A methionine on a helix, beside a strand bearing a phenylalanine and a tyrosine, marked the site where a nanobody met its target, an acylphosphatase from an unclassified Acinetobacter. All structures and binding effects described here came from calculation, not experiment.

Target sequence: MRYLKLTIQGLVQGVGFRRWFMEQALKLHLTGYVKNMDNGDVEAIIVGTYQDVNDMIKLAMAGPHNSKVKQIFYEDLIDIKERDFDNFQIRQ

Starting nanobody: QVQLQESGGGLVQAGGSLRLSCTASGRNESIEFTGWFRQAPGKEREFVATVYLKGKDTDYADSVKGRFTISRDNAKNTVYLQMNSLKPEDTAVYYCAALEPKKDRKRRFEFYWGQGTQVTVSS

Structure prediction before any mutation:
């Protein structure tokens, strides 16, 4: 299992990114969330197998139609027990 | 900063072959992988193939497995996509992309994209 926090920068708000991200994450059996940040970034937490998390990173690099992902910050979360997720959702 | 230049696109009949090239210039010694994505009109950009430059691992989209082969020439900083048995559904703009890890205050991946090269497969 890999617990990964992503900060996704670029043209990623107002282009259907969060809905698209959730749809891909569900197909990969990931749990966590995706949300817009006030500074224009998108934040996500993704939890799943190493292969499925890596596949999600490749998908996020491409993004949906009209998006432009410039870079992705990542942080492996060590202490996530209090934030265990049973679904994947868009957060506000 | 990294600059990517694609070449090798063109018009080909179904069943034919093309080889795309992607050459990296600028500061490129820290690139972790190079890959190909494509975008057909009205569709989302999709993953096609990647090669990891430190492990020689490759990965392919299911739609191209067995027909496309990604390879690299490290001396030339060039990655190739050999496309065989081309089909009309392979028609798209093909983009080279590269990932560069950056290690400042946070771990991050920065992505670089080429301008794209058109591949058109006629029936």
């Amino acid at each position: 299992m890999r617990y990964l926090k992503l900060t996704i920068q670029g043209l990623v708000q107002g282009v259907g990114f969060r809905r698209w991200f959730m749809e891909q994450a569900l197909k990969l059996h990931l749990t966590g969330y995706v949300k817009n940040m006030d500074n224009g970034d998108v934040e996500a937490i993704i939890v799943g197998t190493y292969q499925d998390v890596n596949d999600m990173i490749k998908l996020a690099m491409a993004g949906p139609h009209n998006s432009k992902v410039k870079q992705i910050f990542y942080e492996d979360l060590i202490d996530i027990k209090e934030r265990d997720f049973d679904n994947f959702q868009i957060r506000q | 900063q990294v600059q990517l230049q694609e070449s090798g696109g063109g018009l080909v009949q179904a069943g034919g072959s093309l080889r795309l090239s992607c050459t990296a210039s600028g500061r490129n010694e820290s690139i972790e992988f190079t890959g190909w994505f494509r975008q057909a009109p009205g569709k989302e950009r999709e993953f096609v193939a990647t090669v990891y430059l430190k492990g020689k691992d490759t990965d392919y989209a299911d739609s191209v497995k067995g027909r496309f082969t990604i390879s690299r020439d490290n001396a030339k900083n060039t990655v190739y996509l050999q496309m065989n048995s081309l089909k009309p559904e392979d028609t798209a703009v093909y983009y080279c992309a590269a990932l560069e890890p950056k290690k400042d205050r946070k771990r991050r991946f920065e992505f670089y994209w080429g301008q794209g090269t058109q591949v058109t497969v006629s029936s």

Numbering is sequential along each chain and follows no antibody scheme. At the start, binder F33, F37, F111 and W113 surrounded target M61, while binder Y52 and D59 engaged target K58. CDR3 ran along the target strand from Q71 to Y74.

## Mutant 1

With E100G+P101R+F109G, all in CDR3, computed binding went up. Binder E100 and P101 had made no lasting contact. G100 now grazed target Y74, and R101 formed a salt bridge with target D76, despite lying near the target's positive R2. Binder F109 had rested against target Y74 and paired its backbone with target I72, whereas G109 paired with Y74.

The pose shifted: binder R107 moved its backbone pairing from target Y74 to D76, binder E32 and L99 reached Y74, and binder K106 left target F73. CDR3 seemed to have slid along the strand, though no single edit could be credited. This became the parent sequence.

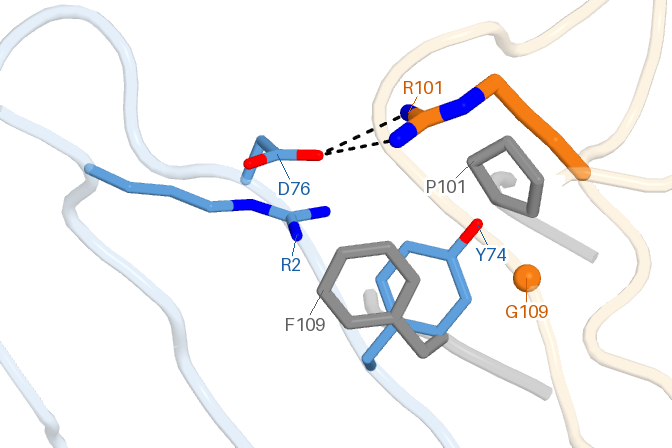
F109G and P101R near target R2, Y74 and D76, with the old binder laid onto the new pose, old side chains gray, new ones orange and target residues blue. Only one of the repeated predictions is pictured each time, with dashes for its possible hydrogen bonds; the text counts only contacts that most of the models share.

## Mutant 2

L99I+G100R+R107Q was disfavored by the calculation and was dropped. In the parent sequence, binder L99 and G100 bordered target Y74, and R107 lay against target D76 and I78. The mutant could not be placed reliably. Crowding at position 100 or the loss of a positive charge beside D76 may have contributed.

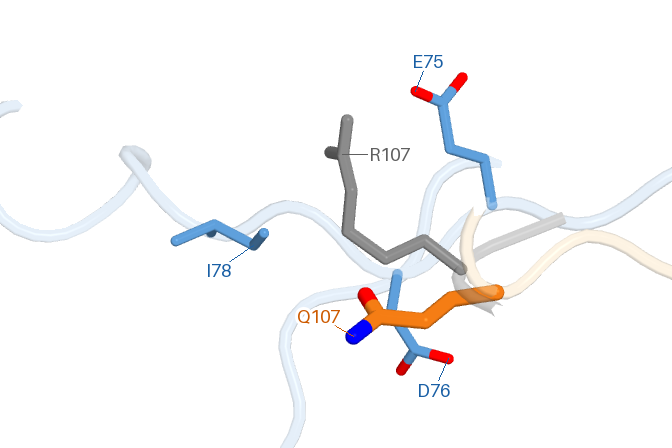
R107Q beside target E75, D76 and I78.

## Mutant 3

G109V was predicted to destabilize the complex severely. Binder G109 had hydrogen-bonded to target Y74, backbone to backbone, and with valine no dependable pose emerged. Such close pairing probably left little room for a branched side chain, and glycine stayed.

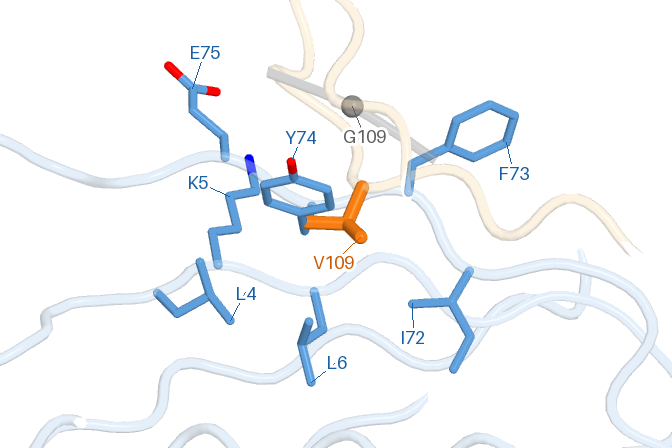
G109V laid onto the earlier pose, near target L4 to L6 and I72 to E75.

## Mutant 4

G109K sent computed binding sharply down. Lysine is flexible and might have reached target D76, yet the model found no convincing arrangement to replace glycine's pairing with target Y74. This suggested that the cost came from bulk generally, beyond valine's branching.

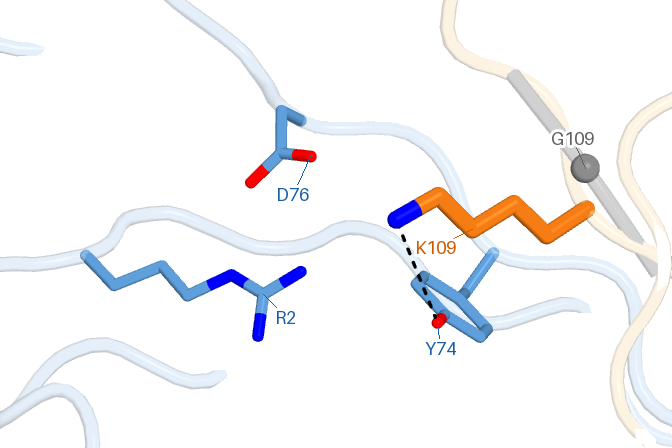
G109K with target R2, Y74 and D76.

## Mutant 5

The calculation strongly disfavored T50R+R101S+G109K, and the pose was uncertain. In CDR2, arginine replaced a threonine that had brushed target K58, possibly bringing like charges together. Serine could not preserve binder R101's salt bridge to target D76. G109K had already been costly alone, so the other edits could not be judged separately.

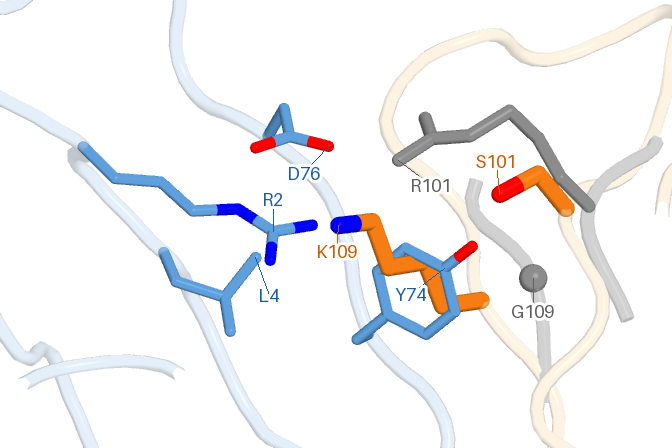
G109K and R101S laid onto the earlier pose, with target R2, L4, Y74 and D76.

## Mutant 6

F111R, in CDR3, was predicted to diminish binding greatly. Binder F111 had nestled against target I57, M61 and I72 while its backbone bonded to target Q71 and I72. The mutant gave no trustworthy pose, plausibly because a long, charged side chain was a poor match for this hydrophobic patch.

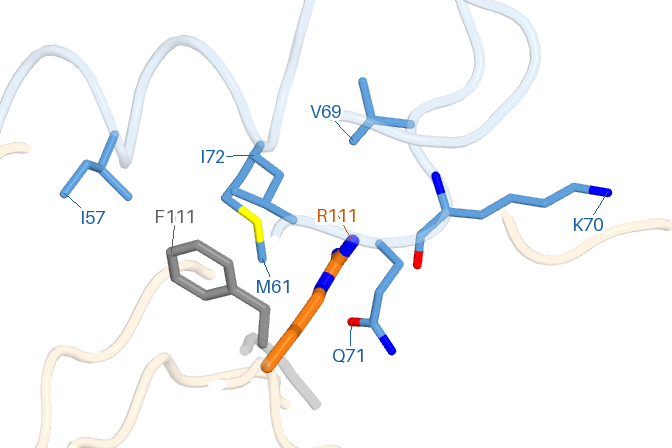
F111R among target I57, M61 and V69 to I72.

## Mutant 7

Computed binding fell steeply with G109L. Leucine could in principle have lain against the ring of target Y74, glycine's backbone partner, but no reliable complex was modelled. As with valine and lysine, limited space seemed the likeliest cause.

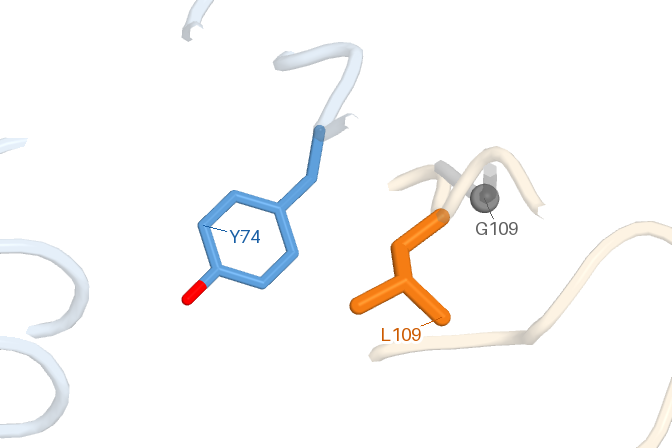
G109L next to target Y74.

## Mutant 8

L99Y+R101K+R107Y was predicted to destabilize the complex, and the parent sequence stood. The edits altered the binder residues lying against target Y74, bridging to target D76 and covering target I78, respectively. Lysine kept the charge but shortened the reach, and the tyrosines added rigid bulk. Without a settled pose, their effects could not be separated.

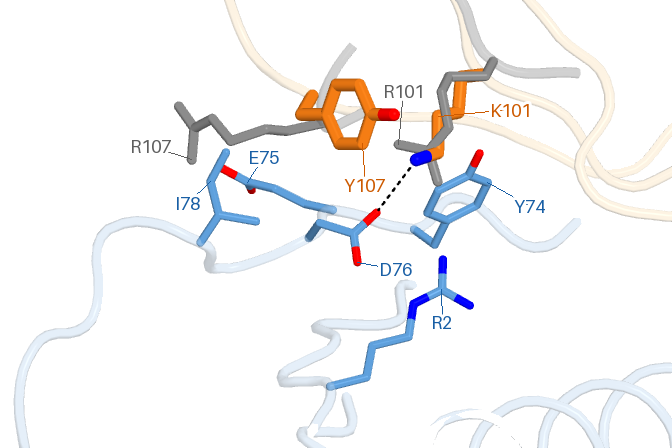
R107Y and R101K with target R2, Y74, E75, D76 and I78.

## Mutant 9

A97I was predicted to boost binding greatly and entered the parent sequence. Binder A97, at the base of CDR3, had only grazed target M61, and I97 made no steady target contact, so direct contacts did not explain the gain.

Elsewhere, binder F33 settled against target N54 and K58, and binder F37 against target A62. Binder E44 lost its packing with target P64, as did binder F111 with target I72. The larger hydrophobic side chain may have filled space within the nanobody and repositioned its neighbors.

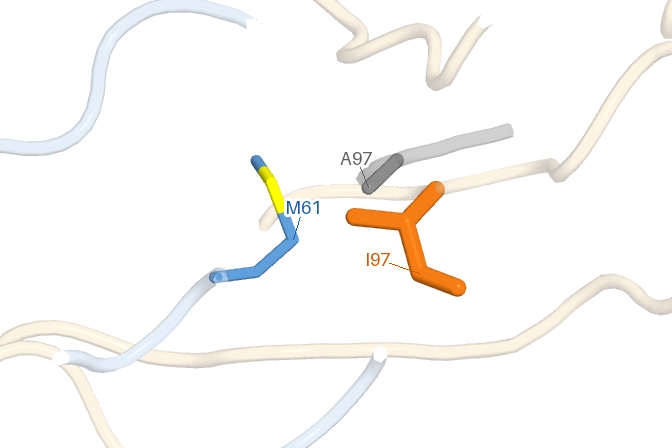
A97I near target M61.

## Mutant 10

With R101Q, computed binding went down substantially. The binder's salt bridge to target D76 became a neutral hydrogen bond, and binder R107 lost touch with target I78. Glutamine removed the like-charge encounter with target R2, but pairing charges with D76 was apparently worth more. Arginine was retained.

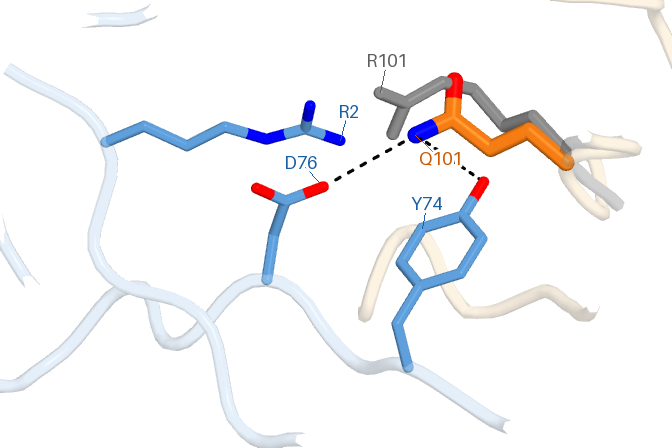
R101Q with target R2, Y74 and D76.

## Mutant 11

Y52E+R101F+G109P was heavily disfavored by the calculation and yielded no credible pose. Binder Y52, in CDR2, had leaned on target N54 and hydrogen-bonded to target K58. Phenylalanine at 101 offered no charge to target D76, and proline at 109 lacked the amide hydrogen used in strand pairing. Any of these changes could have mattered.

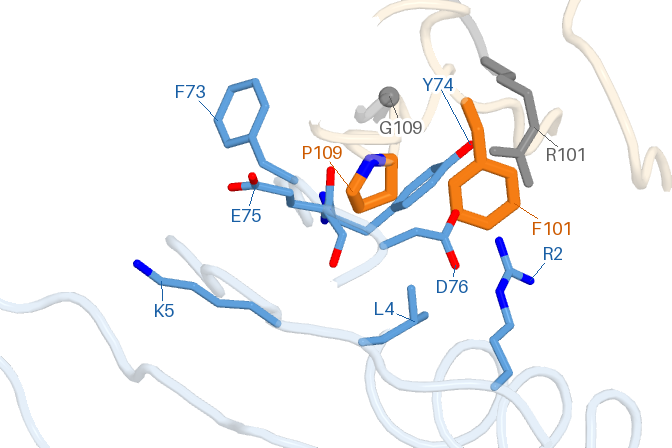
G109P and R101F laid onto the earlier pose, near target R2, L4, K5 and F73 to D76.

## Mutant 12

E32G, in CDR1, was predicted to diminish binding markedly. Binder E32 had formed a salt bridge with target R2, and glycine made no lasting contact. Binder F33 also came away from target N54 and K58, and new packing by binder I97 and F111 did not compensate. The glutamate, which was kept, may also have eased repulsion between target R2 and binder R101.

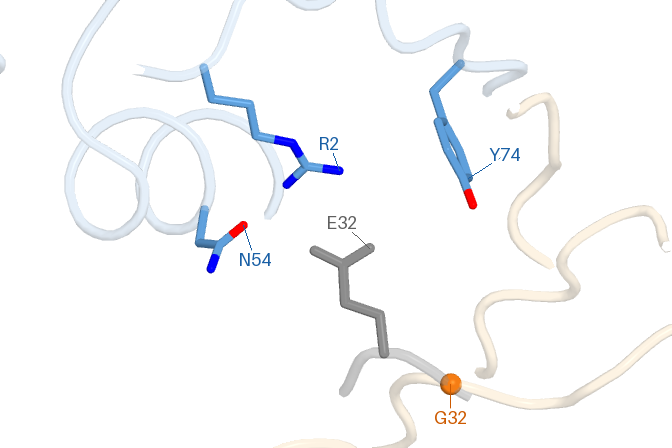
E32G with target R2, N54 and Y74.

## Mutant 13

D59I, in CDR2, drove computed binding far down. Binder D59 had formed a salt bridge with target K58 despite the nearby negative target D55, whereas isoleucine merely skimmed both. Hydrogen bonds from binder T50 to target K58 and binder G100 to target Y74 also vanished. As at position 101, the salt bridge seemed to outweigh an adjacent like charge, and it stayed.

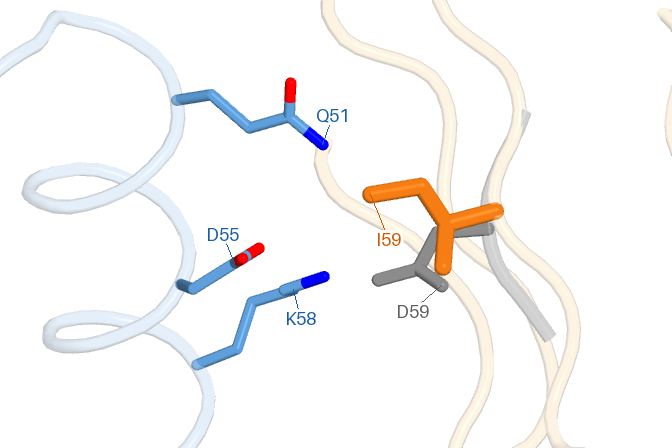
D59I beside target Q51, D55 and K58.

## Mutant 14

The calculation strongly disfavored F33Y+R107L+F111D, leaving the pose unresolved. Binder F33 had lain against target N54 and K58, and binder R107 against target D76 and I78. Aspartate at 111 would have faced the hydrophobic target I57 and M61, recalling the charge introduced by F111R, although its share was not isolated.

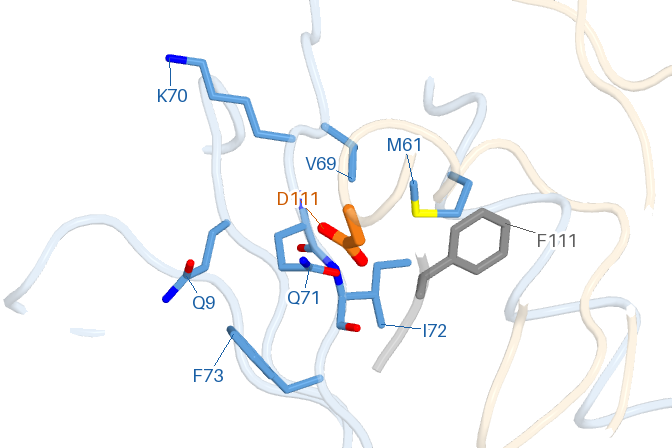
F111D laid onto the earlier pose, near target Q9, M61 and V69 to F73.

## Mutant 15

F111T was predicted to stabilize the complex greatly and was carried into the parent sequence. Threonine gave up the ring's contact with target I57 but still touched target M61 and kept the backbone bonds to target Q71 and I72. Its hydroxyl added a hydrogen bond to the I72 backbone, and binder I97 now met M61. A small, neutral side chain with both methyl and hydroxyl groups seemed to suit this boundary between hydrophobic patch and strand edge.

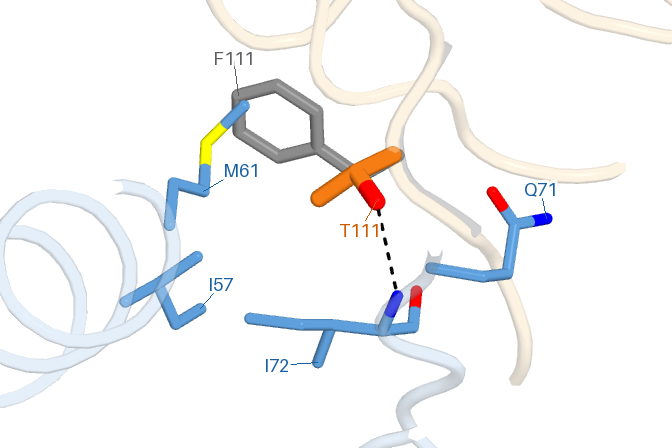
F111T among target I57, M61, Q71 and I72.

## Mutant 16

Computed binding dropped sharply with R108I+G109Y+E110Q, all in CDR3. Binder I108 still touched target E75 but lost arginine's salt bridge, while Q110 kept glutamate's contacts with target Q71 and F73. Binder Y109 preserved the backbone pairing, lay against target Y74 and hydrogen-bonded to target D76.

However, binder E32 lost its bonds to target R2 and Y74, and binder F33 left target K58. The tyrosine may have been accommodated at its neighbors' expense, though these edits were only tested together.

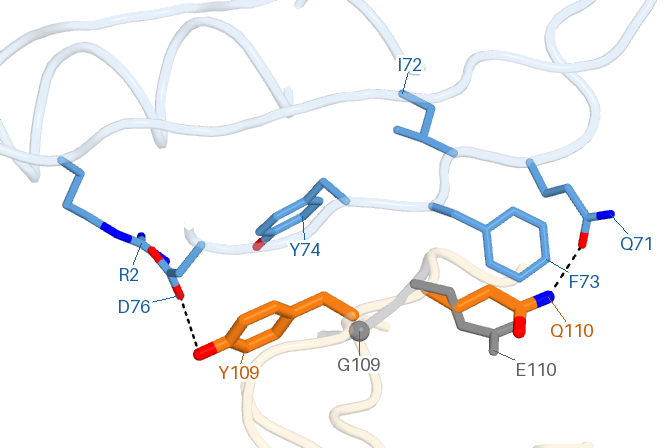
G109Y and E110Q with target R2, Q71 to Y74 and D76.

## The best design and what the predictions favored

Mutant 15 was the best overall, carrying A97I+E100G+P101R+F109G+F111T. Its interface was confidently modelled, and its predicted binding was far better than that of the starting nanobody.

Final nanobody: QVQLQESGGGLVQAGGSLRLSCTASGRNESIEFTGWFRQAPGKEREFVATVYLKGKDTDYADSVKGRFTISRDNAKNTVYLQMNSLKPEDTAVYYCIALGRKKDRKRRGETYWGQGTQVTVSS

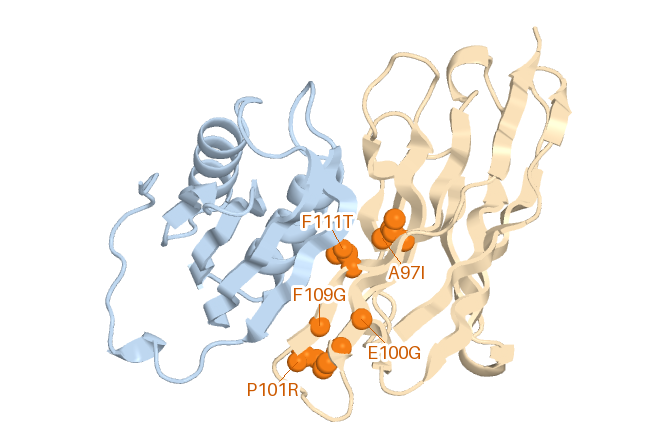
The whole final complex, with the target pale blue, the binder pale orange and side chains that differ from the start as orange spheres.

The predictions favored a CDR3 that paired with the target strand through the backbones of binder positions 107, 109 and 111, opposite target D76, Y74 and I72. Among the residues tried, glycine fared best at 109 and threonine at 111. Target M61 was best served by largely hydrophobic surroundings, supplied by binder F37, I97, T111 and W113.

Around this core, the calculation favored complementary charges: binder E32 with target R2, binder D59 with target K58, and binder R101 with target D76. Binder R108 with target E75 may belong among them but was never tested alone. The changes to avoid, by these predictions, were adding bulk at 109, placing a charge at 111, and neutralizing a salt bridge, even one with a like charge close by.